# A nanobody against a DUF6265 protein, round by round

Our target was a DUF6265 domain-containing protein from Sphingosinithalassobacter.

Target sequence: MLRTMLLPIAALALAANQSAAPTIADVAFMAGEWGATDADGWTIEHWSQPAGGTMMGYAMSGDDSVTFREFLRIAPDAEGTLALVVTGVDLTPVAFTLTETAPNRVTFEAPEHDYPQKISYMRDGDVMVATISMADGSNPSTWEYRRR

Starting nanobody, numbered sequentially rather than by an antibody scheme: EVQLLESGGGLVQPGGSLRLSCAASGRTSRIFSLGWFRQAPGKGREFVATIIWNPDYTYYGDSVKGRFTISRDNSKNTAYLQMNSLRAEDTAVYYCAASRSPRLSLPTEDGYDYWGQGTQVTVSS

The two are predicted to dock like this:
Amino acid sequence: MLRTMLLPIAALALAANQSAAPTIADVAFMAGEWGATDADGWTIEHWSQPAGGTMMGYAMSGDDSVTFREFLRIAPDAEGTLALVVTGVDLTPVAFTLTETAPNRVTFEAPEHDYPQKISYMRDGDVMVATISMADGSNPSTWEYRRR
Amino acid sequence: EVQLLESGGGLVQPGGSLRLSCAASGRTSRIFSLGWFRQAPGKGREFVATIIWNPDYTYYGDSVKGRFTISRDNSKNTAYLQMNSLRAEDTAVYYCAASRSPRLSLPTEDGYDYWGQGTQVTVSS
């Protein structure tokens, strides 16, 4: 009788950690290769499957050649909170700390960054929508990817 | 391919005003931001101002805040830099730049993929 009570408590602790402290599993919906193409060019954003609590990625776009590229990762920061780290050509990283999760949605923030201060991803099937803005949600810009 | 053509530079007295234009042509639909940089003789490029494709947001270098205004014509691929209360230290070649990077709208030249040839602004009495 009492032995099963100890196991449920341990299971509840694990469940509480998953719901109270987001893990890489909460952003795994972003994994895959995502693209958008129009008459003026193409964009690709790639996210690896989770490994070691980390997802690695890149974004690039171009027309006849590559005209933009970034390296991306989602991993715990020094405080143990997931952060989206963006590294461009100057190799100076900008970290956006996770502030909100929901099924198929995640939000990262860097209130000290000039613009953007907030980056959100939302997935609906083979569509992923990214939105950037100031921290209070002002000056939004949104774009749409399709799974490739 | 995006081409950027600056215009509107010239000679002006201290306290005067100039308006620079940057016309973008070619494959422009994926431009996320347009910005201005300047380079004085013997110095590196200094960030001046950026406007995000969404015209609600503009960002200025500290040395020009309150004096310069960047804008963009909604129906055109043209950015404008209105420069008021000009000072001798504003003398520089001004470059228009364009970026396709939405997450790194940084005030550094590395965030911009396309550059114009530059236009000279000279402020002297």
């Amino acid at each position: 009788m009492l032995r099963t009570m100890l196991l449920p408590i341990a299971a509840l602790a694990l469940a509480a950690n998953q719901s109270a402290a987001p893990t890489i599993a909460d952003v795994a919906f972003m994994a895959g290769e995502w693209g958008a193409t129009d008459a003026d060019g193409w964009t690709i954003e790639h996210w690896s499957q989770p490994a070691g609590g980390t997802m690695m990625g890149y974004a690039m776009s171009g027309d006849d050649s590559v005209t933009f590229r970034e390296f991306l990762r989602i991993a715990p920061d020094a405080e143990g909170t997931l952060a989206l780290v963006v590294t461009g050509v100057d190799l100076t990283p900008v970290a956006f700390t996770l502030t909100e999760t929901a099924p198929n949605r995640v939000t990262f923030e860097a209130p000290e960054h000039d613009y953007p201060q907030k980056i959100s991803y939302m997935r609906d099937g083979d569509v992923m929508v990214a939105t950037i803005s100031m921290a209070d949600g002002s000056n939004p810009s949104t774009w749409e990817y399709r799974r490739r | 391919e995006v081409q950027l053509l600056e215009s509107g530079g010239g000679l002006v007295q201290p306290g005067g005003s100039l308006r620079l234009s940057c016309a973008a042509s070619g494959r422009t639909s994926r431009i996320f931001s347009l910005g201005w940089f300047r380079q004085a003789p013997g110095k590196g490029r200094e960030f001046v101002a950026t406007i995000i494709w969404n015209p609600d947001y503009t960002y200025y270098g500290d040395s020009v805040k309150g004096r310069f205004t960047i804008s963009r014509d909604n129906s055109k691929n043209t950015a404008y830099l209105q420069m008021n209360s000009l000072r001798a230290e504003d003398t520089a070649v001004y470059y228009c730049a364009a970026s396709r990077s939405p997450r790194l709208s940084l005030p550094t030249e590395d965030g911009y993929d396309y550059w114009g040839q530059g236009t000279q602004v000279t402020v002297s009495s």

The complexes were all modeled, and every binding outcome is a prediction drawn from those models, not a measurement.

## Round 1: F32→Y + S105→K

We began with a pair of substitutions. The binder's F32, in CDR1, rested against target Y115, I132 and S141, while S105, in CDR3, only grazed Y115.

Together they were predicted to destabilize the complex, so we kept the starting sequence. The variant could not be placed reliably on the target, which left no new contacts to read. An added hydroxyl may have suited the largely nonpolar pocket poorly, or the long, charged lysine may have been hard to fit, but this round could not separate the two.

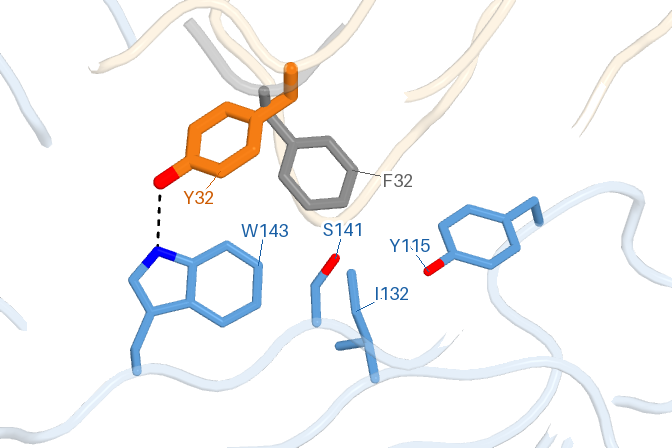
F32→Y near target Y115, I132, S141 and W143, with the old side chain in gray, the new one in orange and the target's residues in blue. Dashes in these pictures mark polar contacts in a single prediction; the description keeps to bonds found in a majority of the models.

## Round 2: P107→T

Next came P107, in the binder's CDR3, which made only glancing contact with target D114.

The calculation strongly favored this substitution, and the variant became the parent sequence. T107 hydrogen-bonded to D114 through both its backbone and its side chain. Its neighbors joined in, S105 with its side chain and L106 with its backbone.

Think about what proline lacks: it has no backbone NH to donate. Threonine supplies that NH and a hydroxyl too, and this probably let the loop gather around the aspartate. The gain came even though binder R30, S101 and L104 lost contacts with target A36, E70 and V94, respectively.

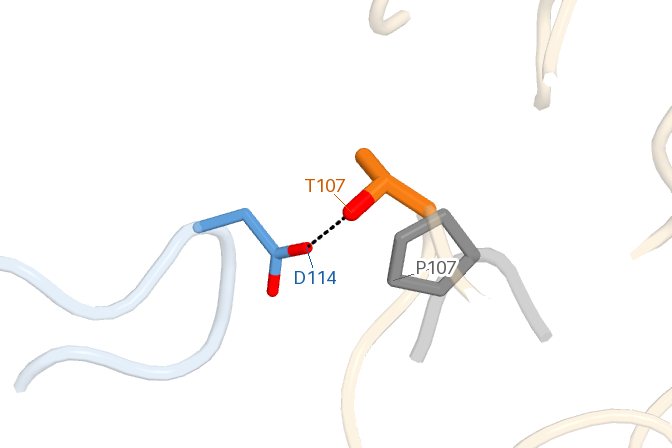
P107→T beside target D114.

## Round 3: R27→N + Y57→L

In the parent sequence, R27 of CDR1 lay against target D63 and formed a salt bridge with it. Y57 of CDR2 leaned on target Y115, M134 and N139.

This pair was expected to help, and both substitutions were carried forward. N27 held on to D63 with a hydrogen bond, and L57 kept Y115 and N139 while letting go of M134. Nearby, binder P55 settled against Y115, and binder Y59 and R100 gained hydrogen bonds to the backbones of target D114 and T67. CDR1 gave up a few contacts, including the hydrogen bond from S29 to target D40.

Perhaps the smaller leucine let CDR2 sit more closely around Y115, but neither substitution was tested alone, so neither could take the credit.

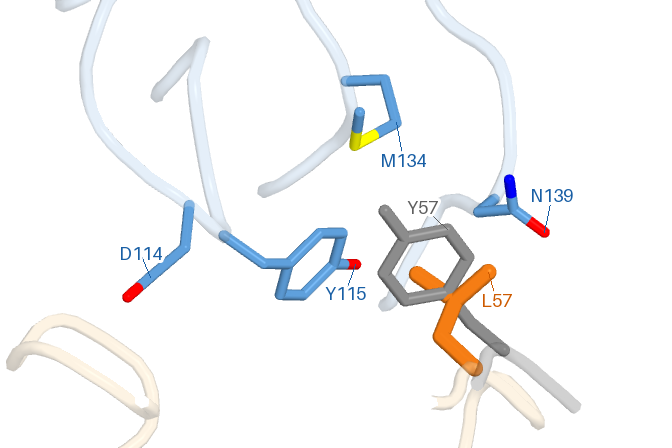
Y57→L with target D114, Y115, M134 and N139.

## Round 4: T107→E

Here we returned to the binder's T107, which sat against target D114 and hydrogen-bonded to it through backbone and side chain.

Glutamate was predicted to destabilize the complex, and threonine stayed. E107 lost those bonds and brought its own negative charge close to D114, while binder R100 lost its bond to the backbone of target T67. The likely lesson was that an aspartate wants hydrogen-bond donors around it, and another carboxylate offers repulsion instead.

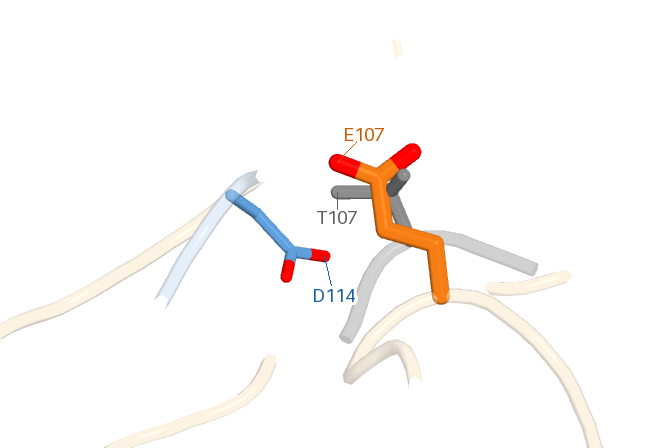
T107→E next to target D114.

## Round 5: L106→V

One step back along CDR3, L106 touched target D114 and Y115, and its backbone hydrogen-bonded to D114.

Valine was favored by the calculation and entered the parent sequence. V106 kept its contacts with D114, including the backbone bond, but no longer reached Y115. Elsewhere, binder R103 came to rest against target L72. A compact, beta-branched side chain may have helped the loop hold its shape, although the contacts alone did not establish that.

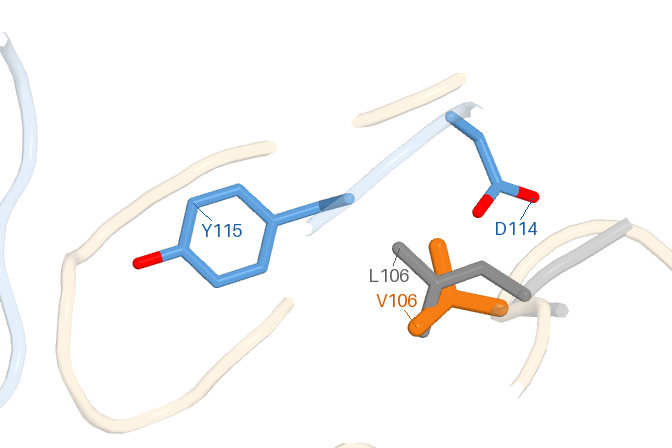
L106→V alongside target D114 and Y115.

## Round 6: P55→T + S105→Y

The binder's P55, in CDR2, lay against target Y115 and N139. Over in CDR3, S105 hydrogen-bonded to target D114.

The combination was expected to hurt badly, and we kept neither substitution. The nanobody shifted on the target. T55 retained only N139, while Y105 still hydrogen-bonded to D114 and now pressed against it. Binder Y59 lost both Y115 and its bond to the D114 backbone, and R100 lost its bond to the backbone of target T67.

Notice that a local hydrogen bond survived while the surrounding fit suffered. The bulk of tyrosine, the loss of proline's rigidity, or both could have been responsible.

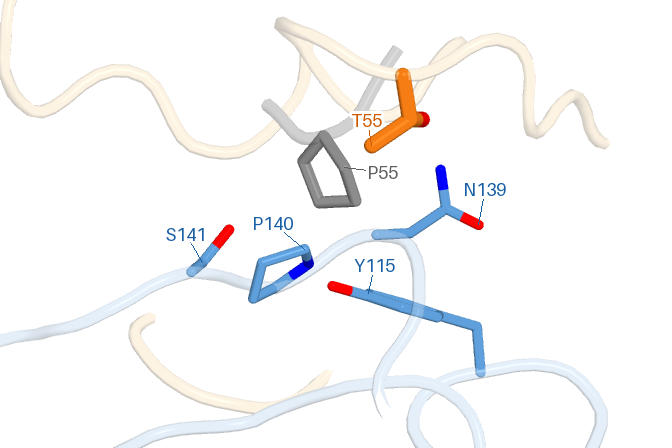
P55→T with target Y115, N139, P140 and S141.

## Round 7: L104→M

Now consider L104, a CDR3 residue that made a nonpolar contact with target V86.

With methionine, the calculation saw essentially no difference, and leucine remained. M104 reached target G88 and V94 as well as V86. Why did more contact bring no predicted gain? Possibly the cost of ordering a more flexible side chain offset it. Either hydrophobic residue seemed to serve here.

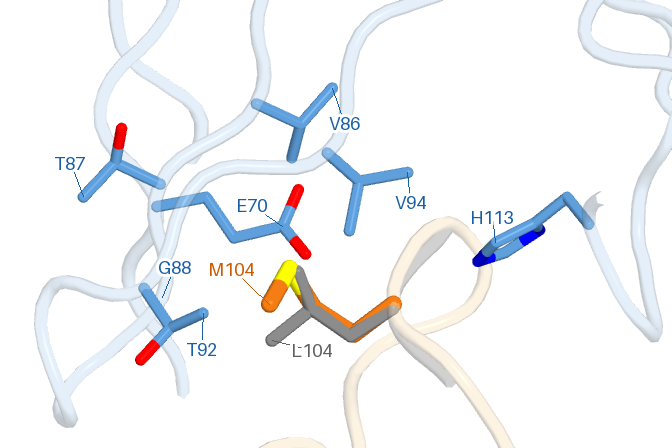
L104→M among target V86, G88, V94 and their neighbors.

## Round 8: R30→S

Back in CDR1, R30 formed a salt bridge with target D38 and lay along D40.

Serine was disfavored by the calculation, so the parent sequence stood. S30 made no lasting contact with the target, and a new contact between binder S101 and target F68 did not make up for it. Serine presumably lacked both the reach and the positive charge to engage this acidic patch.

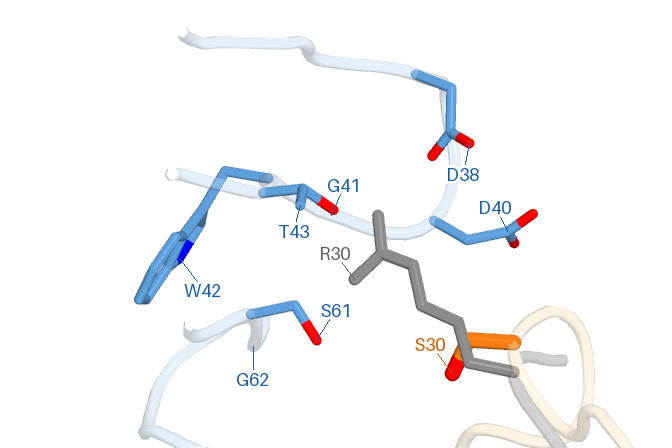
R30→S near target D38, D40 and W42.

## Round 9: S101→A

The binder's S101, in CDR3, only brushed target F68 and E70.

Removing its hydroxyl was expected to hurt, and serine was retained. A101 brushed the same residues, and the one visible loss was the contact between binder R103 and target L72. The contacts did not really explain this result. A polar group may have been useful beside E70, or in shaping the loop.

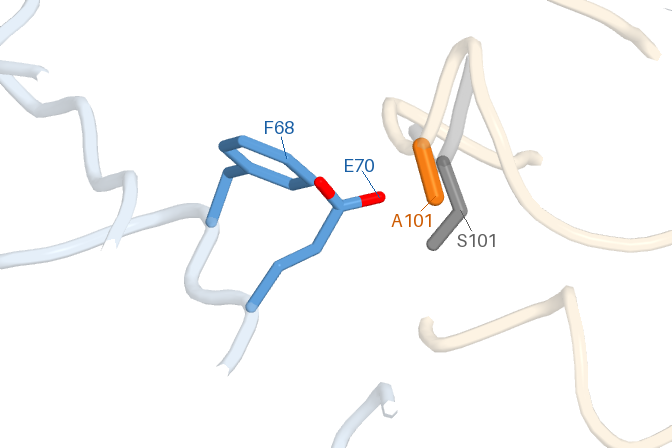
S101→A beside target F68 and E70.

## Round 10: R103→D

R103, in CDR3, formed salt bridges with target E45 and E70 and lay against L72, V86 and I119. It also hydrogen-bonded to target Y121 and, through its backbone, to H113.

Aspartate was predicted to destabilize the complex severely, and arginine stayed. The model gave no dependable binding arrangement for this variant, so we could only reason from the parent sequence. Arginine offered a long stem for the nonpolar residues and a positive tip for the glutamates. Aspartate would be too short for the first job and would carry the opposite charge for the second.

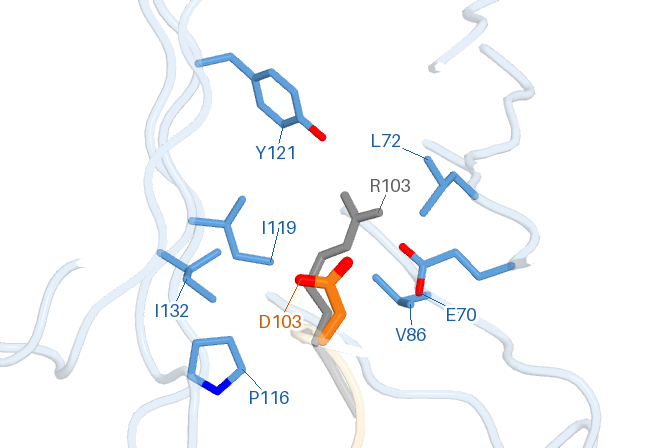
R103→D with target E70, L72, V86, I119 and Y121.

## Round 11: R30→I

This round revisited the binder's R30, with its salt bridge to target D38 and its contact with D40, and put isoleucine there.

The calculation disfavored it heavily, and the parent sequence was unchanged. I30 left both aspartates and made only faint contact with target T67. Like serine, it could not form the salt bridge. It fared worse than serine, perhaps because a branched, nonpolar group was especially awkward in such polar surroundings.

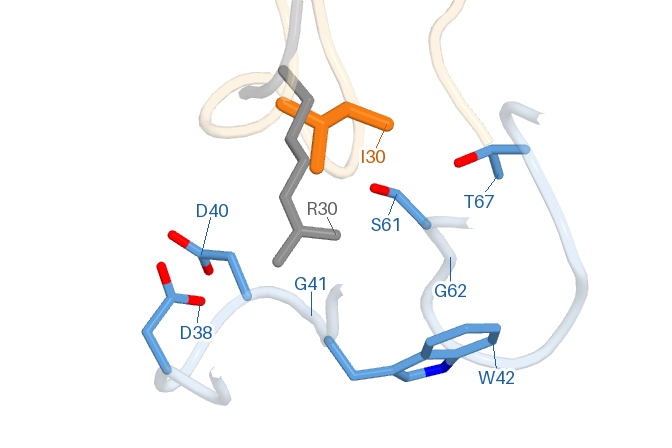
R30→I near target D38, D40, W42 and T67.

## Round 12: P102→I + G111→H

Both of these positions were in CDR3. P102 nestled against the aromatic rings of target F68 and W143, and G111 just skimmed target D90.

The pair was predicted to destabilize the complex and was set aside. I102 kept W143 but lost F68, while H111 made only slight contact with target D90 and T92. Proline and glycine both have unusual backbone preferences, so either replacement might have disturbed the loop. We could not assign the loss to just one.

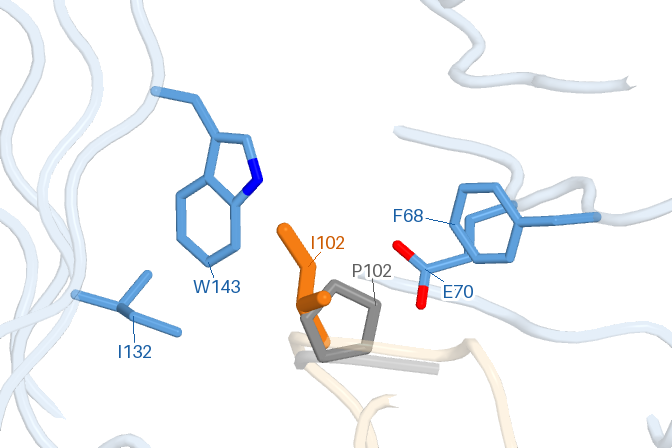
P102→I with target F68, E70, I132 and W143.

## Round 13: S29→N

In CDR1, the binder's S29 sat against target D40.

Asparagine was expected neither to help nor to hurt, and we stayed with serine. N29 touched the same aspartate and added no hydrogen bond. Apparently either small polar side chain could occupy this spot.

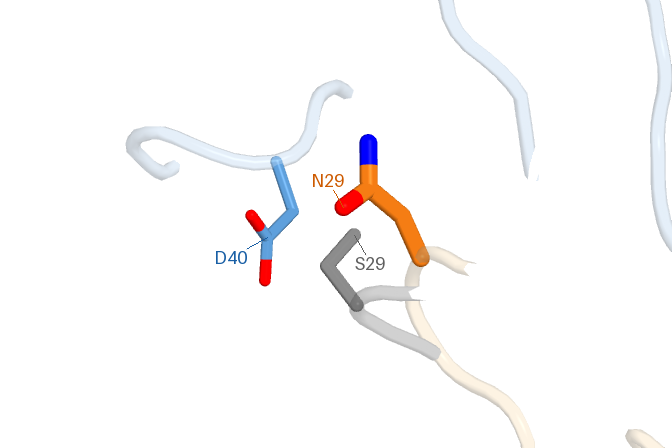
S29→N next to target D40.

## Round 14: S101→N

We came back to the binder's S101, still in light contact with target F68 and E70, this time with asparagine.

The predicted stability of the complex hardly moved, so serine remained. N101 rested more firmly on F68, binder S29 regained its hydrogen bond to target D40, and binder R103 lost L72. That last contact had also disappeared with alanine, so its loss alone was unlikely to explain alanine's poorer showing. The comparison suggested a preference for a polar side chain at 101.

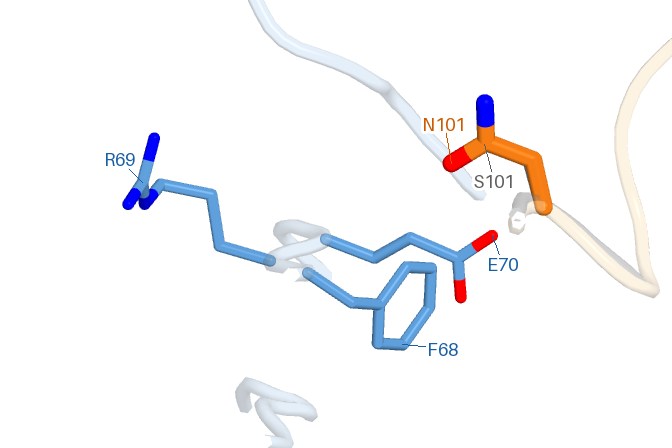
S101→N beside target F68, R69 and E70.

## Round 15: R100→Y

R100, in the binder's CDR3, lay against target T67 and F68 and hydrogen-bonded to the backbone of T67.

Tyrosine was predicted to stabilize the complex, and the substitution was kept. Y100 gave up T67 but stayed against F68. Next door, binder S101 now contacted F68 and hydrogen-bonded to target E70, while P102 moved off F68. The arginine had formed no salt bridge with the target, so its charge was probably dispensable. An aromatic ring may have been a better partner for F68, and may have positioned S101 more usefully.

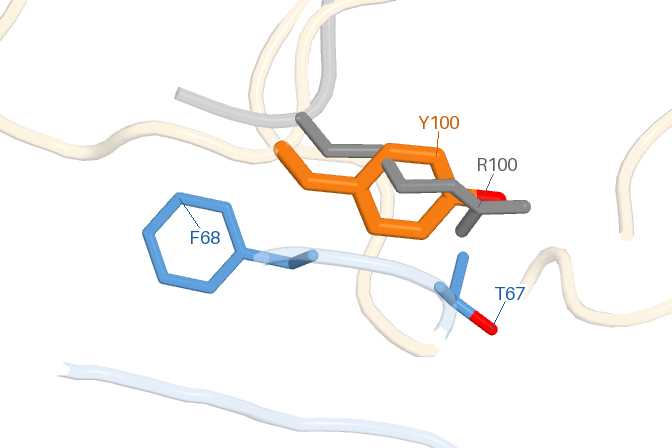
R100→Y with target T67 and F68.

## What this target wants from a binder

The best design carried R27→N + Y57→L + R100→Y + L106→V + P107→T. The calculation favored it over the start by a wide margin and modeled its interface with confidence.

Final sequence: EVQLLESGGGLVQPGGSLRLSCAASGNTSRIFSLGWFRQAPGKGREFVATIIWNPDLTYYGDSVKGRFTISRDNSKNTAYLQMNSLRAEDTAVYYCAASYSPRLSVTTEDGYDYWGQGTQVTVSS

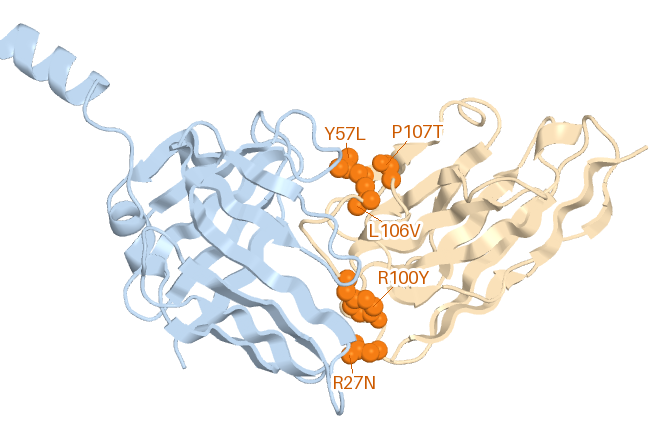
The whole final complex, with the target in pale blue, the binder in pale orange and the side chains that differ from the start as orange spheres.

So what should we take away? The predictions favored hydrogen-bond donors around target D114, supplied by binder S105, T107 and the backbone of a compact V106. They also favored long, positive side chains where the target offered acidic partners: binder R103 for E45 and E70, with its stem along L72, V86 and I119, and binder R30 for D38.

Around target F68, the calculation preferred aromatic Y100 on the binder, followed by a polar residue at 101, while P102 covered target W143. Target Y115 was surrounded by binder F32, I52, P55, L57 and Y59, which suggested a need for nonpolar and aromatic surfaces there, though none of these was tested alone. Binder position 29 tolerated serine or asparagine, and 104 tolerated leucine or methionine.

The predictions argued against an acidic residue at binder position 103 or 107, proline at 107, alanine at 101, and giving up the arginine at 30. Larger residues at 105 and replacements for the prolines at 55 and 102 appeared only in disfavored pairs, so they called for caution rather than a firm rule.